# Fitting a nanobody to a LysR family regulator

A glutamate sits on one helix of the target, a LysR family transcriptional regulator from Alphaproteobacteria, and all three binding loops (CDRs) of the starting nanobody approach it. Every structure and binding outcome here is a computed prediction, and none comes from an experiment.

Target sequence: MAKSDNLNRLAYFVAVFETGSFTLAAERLGVGKSIVSRQITQLERELGVFLLVRTTRKVAPSKAGQVFYMRCRKILALADQAFAEMSRMKTALQ

Starting nanobody: QVQLQESGGGLVQAGGSLRLSCAASGTTFSTKNVGWYRQAPGKERELVAGIVISGTTFYADSVKGRFTISRDNAKNTVYLQMNSLKPEDTAVYYCAVARPSYFGLYFGPAYWGQGTQVTVSS

The predicted pose of the binder on its target:
């Protein structure tokens, strides 16, 4: 795991990976910056590896973070597709 | 409204290089996640390389070290430099801009180019 009850943590990590910023990630997800930071720290603790590296003021992915991002992207895309399929099904039942 | 145009494909010998370009109108690459995908005959379209909003790049394992994605914001263009090409790289290559997802992030392509054929002969 990431355990299944922690799938939302994947989205926090992905947002920081893509924006390069905890602040921008928090804004995009509609949550507080401290929440994003805490959720990612907890994810890293559960995985036993660091996913992000802070140097000076910059946030960048570690090698493990790049690998994990590729998996998270597929997982979240499948989840997104599932919701989109239900929307299409709702329209087609009319 | 959003239009993506790939160019730079062609026939090349194994070990050779090609540089693909993707020019966009109706969207701005600097504010989007952009990816290169490829589709070989009889296979599903697969992600090859991507560049996210922050400028971070990522690659499929099969192309790491050989392909490089880059972005020129002034020209609103994304490139794929393909070196050390192999016959298994033969495919139609597509440029794509990702759409906002259910999670407010970007994973799946929303807009596709028409594709450019890359054929690598042995």
């Amino acid at each position: 795991m990431a355990k299944s009850d922690n799938l939302n943590r994947l989205a926090y990590f992905v947002a920081v990976f893509e924006t390069g910023s905890f602040t921008l990630a928090a804004e995009r997800l509609g949550v507080g910056k401290s929440i994003v930071s805490r959720q990612i720290t907890q994810l890293e603790r559960e995985l036993g590896v660091f996913l992000l590296v802070r140097t000076t003021r910059k946030v960048a992915p570690s090698k493990a973070g790049q690998v994990f991002y590729m998996r998270c992207r597929k997982i979240l895309a499948l989840a997104d597709q599932a919701f989109a399929e239900m929307s299409r099904m709702k329209t087609a039942l009319q | 409204q959003v239009q993506l145009q790939e160019s730079g494909g062609g026939l090349v010998q194994a070990g050779g290089s090609l540089r693909l370009s993707c020019a966009a109108s109706g969207t701005t690459f600097s504010t989007k996640n952009v990816g290169w995908y490829r589709q070989a005959p009889g296979k599903e379209r697969e992600l090859v390389a991507g560049i996210v909003i922050s400028g971070t790049t990522f690659y499929a394992d099969s192309v790491k070290g050989r392909f490089t994605i880059s972005r020129d914001n002034a020209k609103n263009t994304v490139y794929l430099q393909m070196n050390s090409l192999k016959p298994e790289d033969t495919a139609v290559y597509y440029c794509a801009v990702a759409r906002p997802s259910y999670f407010g992030l970007y994973f799946g392509p929303a807009y596709w180019g028409q594709g450019t054929q890359v054929t690598v002969s042995s």

Numbering runs sequentially along each chain, with no antibody scheme. That glutamate is target Glu18. Edited residues always belong to the binder, and their contact partners to the target. Each variant is built on the incumbent, the best design so far, and compared with it.

1. True or false: Val52Arg with Tyr102Val is predicted to loosen binding? In CDR2, Val52 rests on target Glu18, while in CDR3, Tyr102 touches Asp80 and Phe83 and hydrogen-bonds to Asp80 through its backbone. True, and by a wide margin. No reliable pose emerges. Arginine may be too bulky despite its complementary charge, or the aromatic ring may be missed.

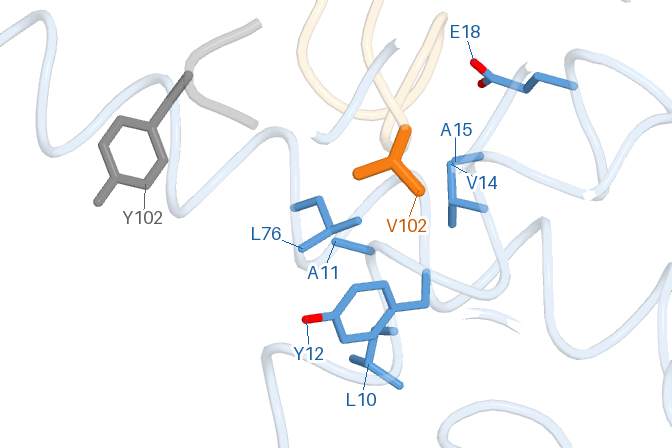
Tyr102Val, laid onto the earlier design's pose near target Ala11, Val14 and Leu76, with the old side chain gray, the new one orange and target residues blue. Only one of the repeated predictions is pictured each time, with dashes for its possible hydrogen bonds; the text follows the consensus of the predictions, so the two can differ.

2. Would Val52Trp with Tyr102Val hurt binding? The same contacts with target Glu18, Asp80 and Phe83 are at stake. Yes, it is predicted to hurt badly. Again the model cannot place the binder with confidence. Both variants enlarge position 52 and share Tyr102Val, so the causes cannot be separated.

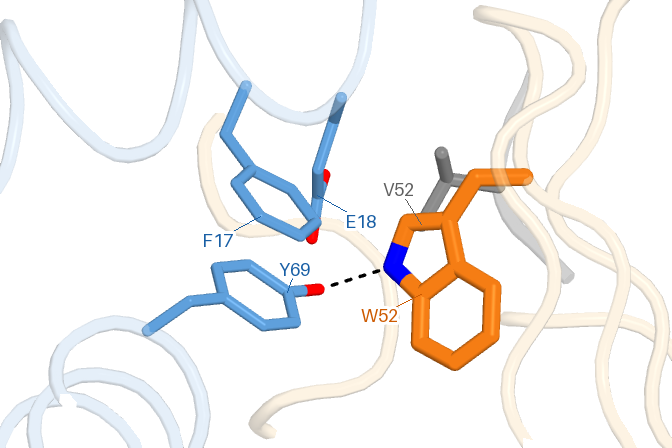
Val52Trp beside target Phe17, Glu18 and Tyr69.

3. Will Phe107Ile let the binder engage more strongly? This CDR3 phenylalanine lies against target Leu76 and Ala77. Yes, more strongly in the model, and the variant becomes the incumbent. Isoleucine keeps both contacts and adds a backbone hydrogen bond to Arg73, while binder Tyr102 reaches Ala84. The smaller hydrophobic side chain probably lets the loop settle closer to the helix.

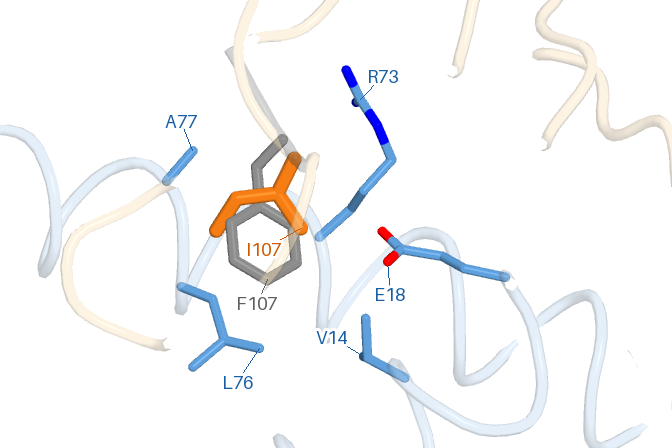
Phe107Ile with target Arg73, Leu76 and Ala77.

4. Is Thr56Asp with Gly104Lys bad news for binding? Thr56 in CDR2 touches target Phe17 and Pro61, and Gly104 in CDR3 grazes Arg28. Yes, predicted binding suffers greatly. With no trustworthy pose, chemistry can only suggest reasons: aspartate brings charge to a nonpolar patch, and lysine may repel Arg28.

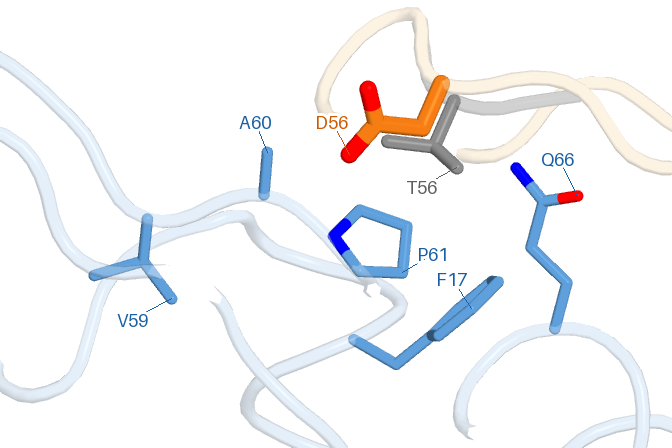
Thr56Asp near target Phe17, Pro61 and Gln66.

5. How should Thr56Ile with Phe58Ser rank against the incumbent? Thr56 meets target Phe17 and Pro61, and nearby Phe58 spans Tyr69, Met70 and Arg73. Below it in predicted binding. Ile56 keeps its partners, but Ser58 no longer reaches Arg73, which makes the missing ring the likelier cause.

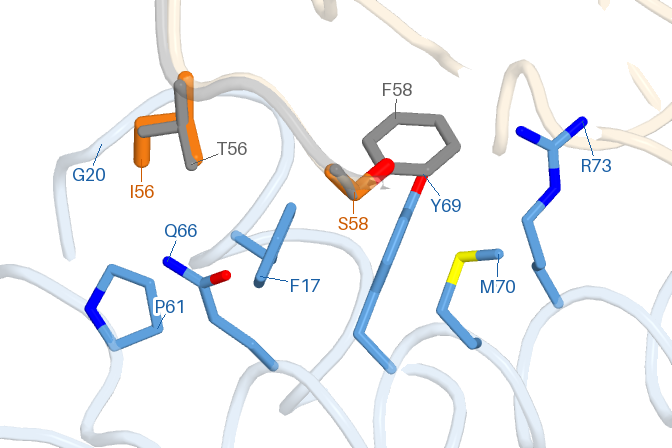
Phe58Ser and Thr56Ile with target Phe17, Pro61, Tyr69, Met70 and Arg73.

6. True or false: Thr56Val with Leu105Val is predicted to bind less tightly? Thr56 sits on target Phe17 and Pro61, and Leu105 in CDR3 covers Ala11, Val14 and Ala15. False; modelled binding tightens, and both edits are carried forward. Val56 keeps its contacts, Val105 gives up Ala11, and binder framework residue Leu47 loses Met70. Compact nonpolar side chains may suit these patches, but the contacts do not explain the gain.

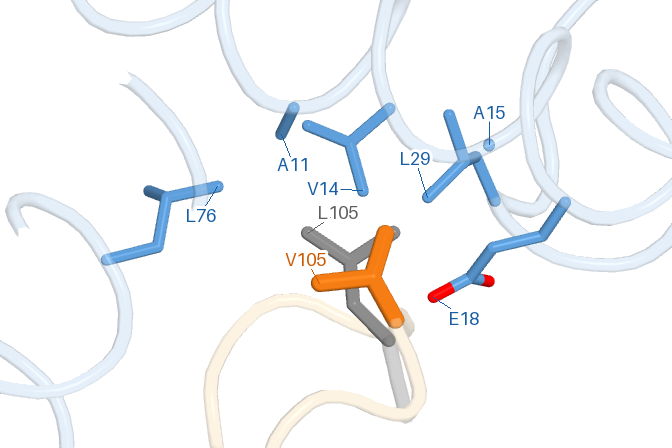
Leu105Val with target Ala11, Val14 and Ala15.

7. Would Asn33Asp with Arg99Tyr hurt binding? Asn33 in CDR1 hydrogen-bonds to target Glu18, and Arg99 in CDR3 forms a salt bridge with Asp80. Yes, it is predicted to hurt. Asp33 sets a negative charge beside Glu18, and Tyr99 finds no lasting partner. Either the repulsion or the lost bridge could be responsible.

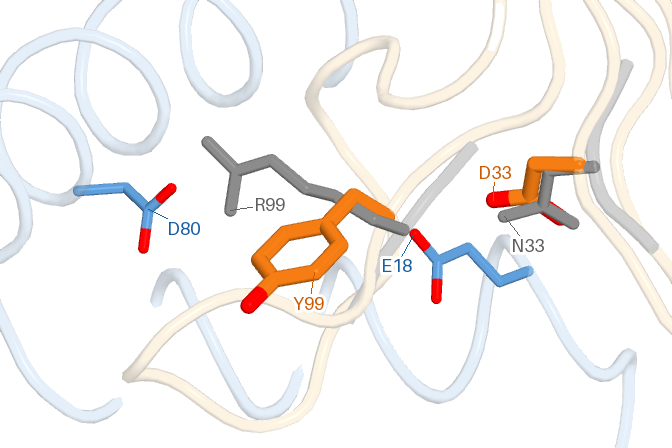
Asn33Asp and Arg99Tyr with target Glu18 and Asp80.

8. Will Val56Ser let the binder engage more strongly? Val56 leans on target Phe17 and Pro61. No, about as strongly in the model, so valine stays. Serine touches the same pair, and binder Asp61 gains a salt bridge with target Arg71. Position 56 apparently need not be hydrophobic.

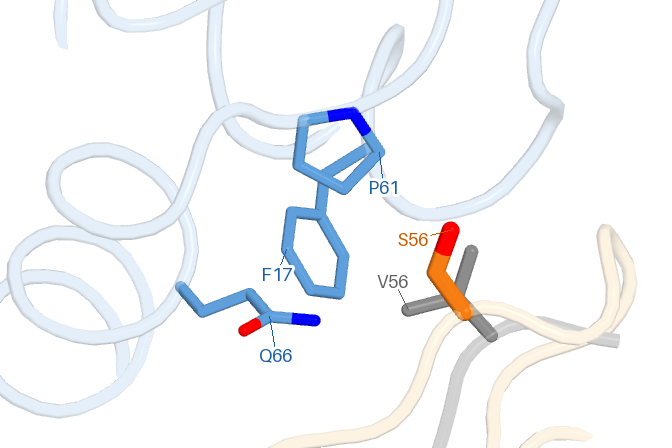
Val56Ser with target Phe17, Pro61 and Gln66.

9. Is Asn33Thr with Val105Leu bad news? Asn33 hydrogen-bonds to target Glu18, and Val105 touches Val14 and Ala15. No, the prediction is neutral, and the incumbent stands. Thr33 only brushes Glu18, while Leu105 extends to Ala11 and Glu18. The hydrogen bond may be dispensable, or the extra packing may offset its loss.

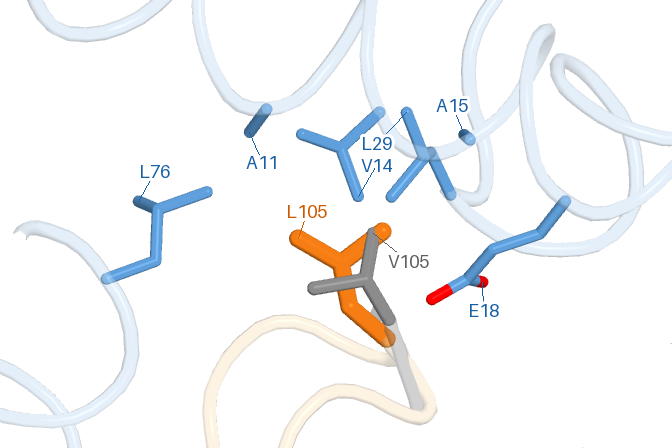
Val105Leu with target Ala11, Val14, Ala15 and Glu18.

10. How should Val105Phe with Tyr106Trp rank? Val105 contacts target Val14 and Ala15, while Tyr106 lies on Arg28 and hydrogen-bonds to Glu18 through its backbone. Far below the incumbent in predicted binding. Phe105 leaves Ala15 for Ala11, Arg28 and Leu29, and Trp106 only skims Val14 and Glu18. Hydrogen bonds from binder positions 54, 106 and 107 disappear, suggesting that the added bulk unseats the loops.

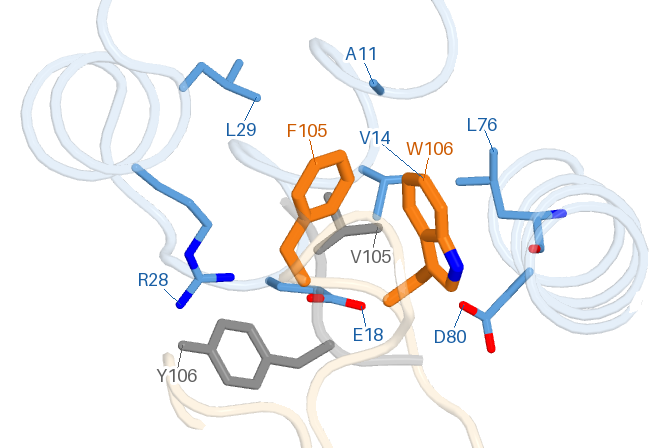
Val105Phe and Tyr106Trp among target Val14, Glu18, Arg28 and Leu29.

11. True or false: Tyr59Asp with Pro100Glu is predicted to weaken binding? Tyr59 in CDR2 grazes target Met70, and Pro100 in CDR3 has no consistent partner. False; computed binding improves, and both edits join the incumbent. Asp59 still only grazes Met70, and Glu100 has no regular contact, so the contacts offer no explanation. Loop shape or longer-range electrostatics might contribute.

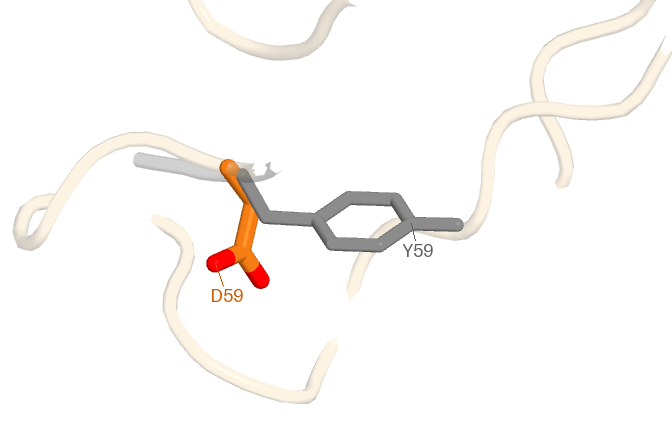
Tyr59Asp, with no target residue close enough to draw.

12. Would Ile53Met with Tyr106Gln hurt binding? Ile53 in CDR2 touches target Thr19 and pairs backbone to backbone with Glu18, while Tyr106 bonds to Glu18 and rests on Arg28. No, little effect is predicted, and neither edit is kept. Met53 retains both contacts, and Gln106 leaves Arg28 but keeps its backbone bond. The backbone bonds may matter more than these particular side chains.

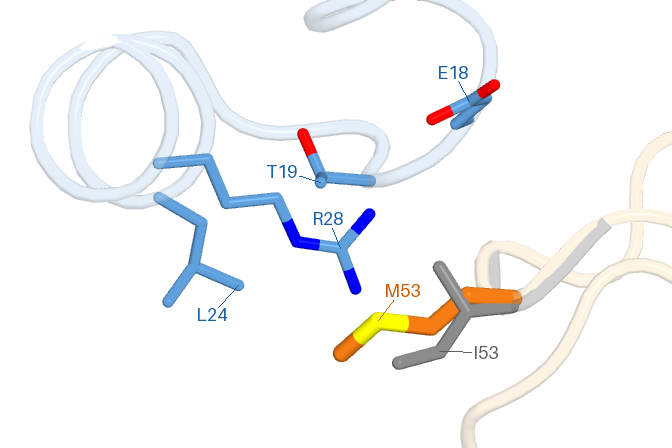
Ile53Met near target Glu18, Thr19 and Arg28.

13. Will Phe58Met with Ile107Arg let the binder engage more strongly? Phe58 covers target Tyr69, Met70 and Arg73, while Ile107 bonds to Arg73 and packs against it, Leu76 and Ala77. No, much less strongly in the model. The pose shifts, and both positions lose Arg73. Arg107 forms a salt bridge with Asp80 and binder Glu100 with Arg28, but binder Arg99 and Ser101 lose Asp80. The new charge pairs apparently cannot repay the disruption.

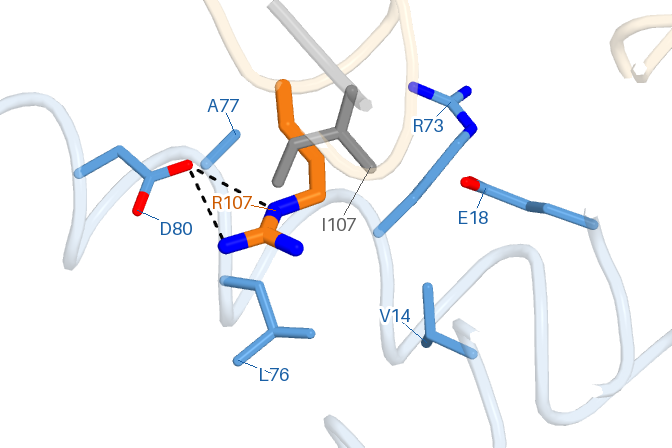
Ile107Arg with target Arg73, Leu76, Ala77 and Asp80.

14. Is Tyr102Pro with Tyr106Trp bad news? Tyr102 bonds to target Asp80 and lies on Phe83 and Ala84, while Tyr106 meets Glu18 and Arg28. Yes, predicted binding suffers severely. Pro102 merely brushes Arg28, and Trp106 keeps the Glu18 bond but swaps Arg28 for Arg73. Proline has no backbone NH to donate and restricts loop shape, which may explain the lost Asp80 bond, though tryptophan could share the blame.

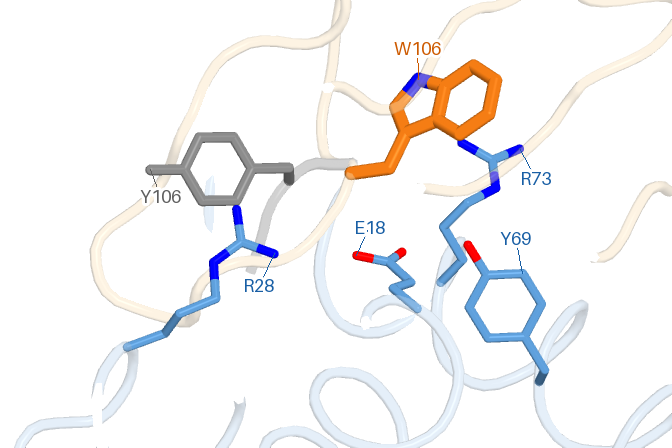
Tyr106Trp with target Glu18, Arg28, Tyr69 and Arg73.

15. How should Ser101Lys rank? This CDR3 serine sits against target Asp80. Far below the incumbent in predicted binding. Lysine holds no stable contact, binder Tyr102 loses Ala84 and its Asp80 bond, and binder Phe58 loses Arg73. Despite the opposite charge nearby, a long side chain probably does not fit here.

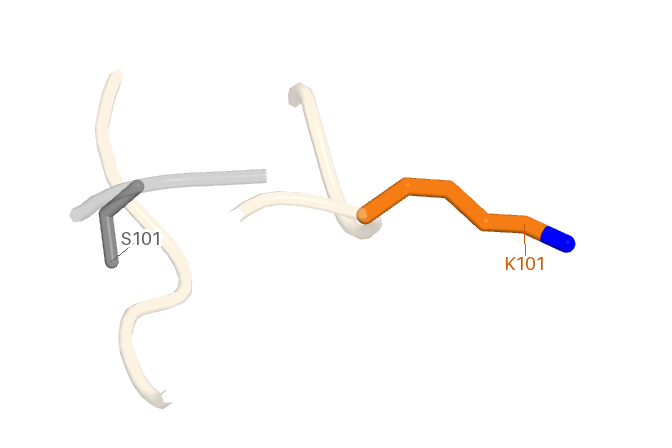
Ser101Lys, with the old binder laid onto the new pose and no target residue close enough to draw.

16. True or false: Ile53Leu with Tyr106Lys is predicted to bind less tightly? Both old residues bond to target Glu18 through their backbones, with Ile53 also touching Thr19 and Tyr106 touching Arg28. True, much less tightly. Leu53 loses Thr19, while Lys106 loses its Glu18 bond and sits near the positive Arg28. Since neutral glutamine was tolerated at 106, repulsion is a plausible cause.

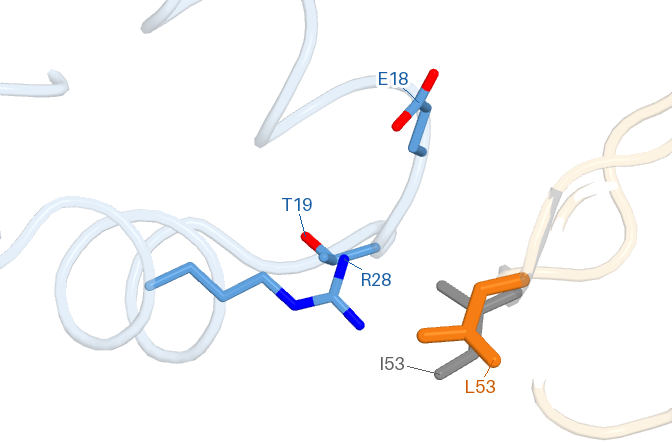
Ile53Leu near target Glu18, Thr19 and Arg28.

17. Would Tyr102Leu with Val105Ala hurt binding? Tyr102 engages target Asp80, Phe83 and Ala84, and Val105 engages Val14 and Ala15. Yes, it is predicted to hurt greatly. Leu102 loses Ala84 and Ala105 loses Ala15, although binder Gly104 gains a backbone hydrogen bond to Arg28. Trimming both side chains probably leaves too little nonpolar contact.

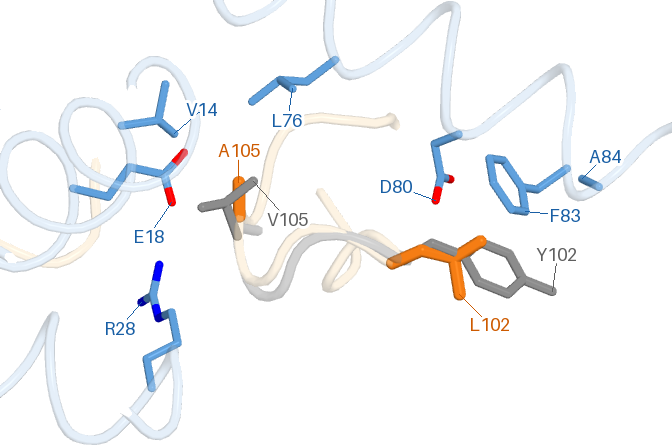
Val105Ala and Tyr102Leu with target Val14, Asp80, Phe83 and Ala84.

18. Will Val56Tyr with Phe58Trp let the binder engage more strongly? Val56 touches target Phe17 and Pro61, and Phe58 touches Tyr69, Met70 and Arg73. No, less strongly in the model. Tyr56 adds Gln66, but Trp58 loses Tyr69. Two larger rings may crowd this part of CDR2.

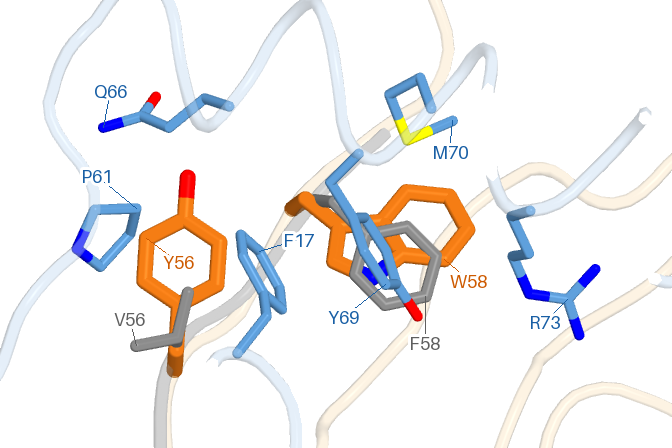
Phe58Trp and Val56Tyr with target Phe17, Pro61, Gln66, Tyr69, Met70 and Arg73.

The best design is variant 11, which carries Thr56Val, Tyr59Asp, Pro100Glu, Leu105Val and Phe107Ile. It is predicted to bind far better than the start, with a confidently modelled interface.

Final nanobody: QVQLQESGGGLVQAGGSLRLSCAASGTTFSTKNVGWYRQAPGKERELVAGIVISGVTFDADSVKGRFTISRDNAKNTVYLQMNSLKPEDTAVYYCAVARESYFGVYIGPAYWGQGTQVTVSS

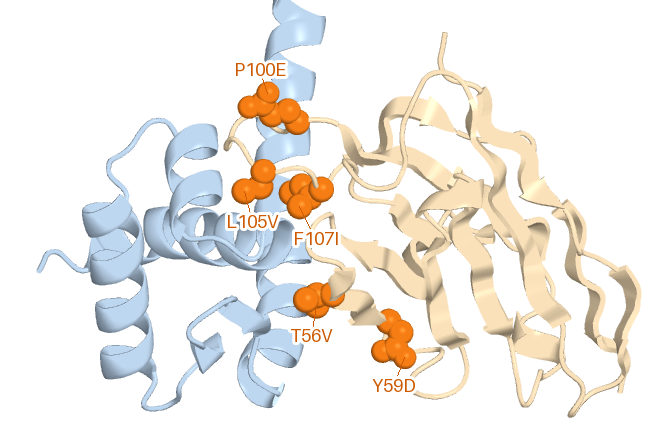
The whole final complex, with the target pale blue, the binder pale orange and side chains that differ from the start as orange spheres.

The predictions favor a binder that holds target Glu18 through the backbones of positions 53, 54 and 106, supported by Asn33 and a compact Val52. At target Asp80, they favor Arg99 for the salt bridge, a small Ser101, and Tyr102, which also covers Phe83 and Ala84 beside binder Phe103.

The nonpolar patches appear to want closely matched sizes: isoleucine at 107 against target Arg73, Leu76 and Ala77, phenylalanine at 58 across Tyr69, Met70 and Arg73, and valine or leucine at 105 on Val14 and Ala15. Position 56 accepts a small uncharged side chain. Asp59 and Glu100 are favored as a pair, for unclear reasons.

The clearest edit to avoid is lysine at 101. Paired edits also caution against bulk at 52, 56 and 105, tryptophan at 106, and replacing Phe58 or Tyr102. Finally, the predictions disfavor like charges beside target Glu18 or Arg28, and new salt bridges that come at the expense of the existing fit.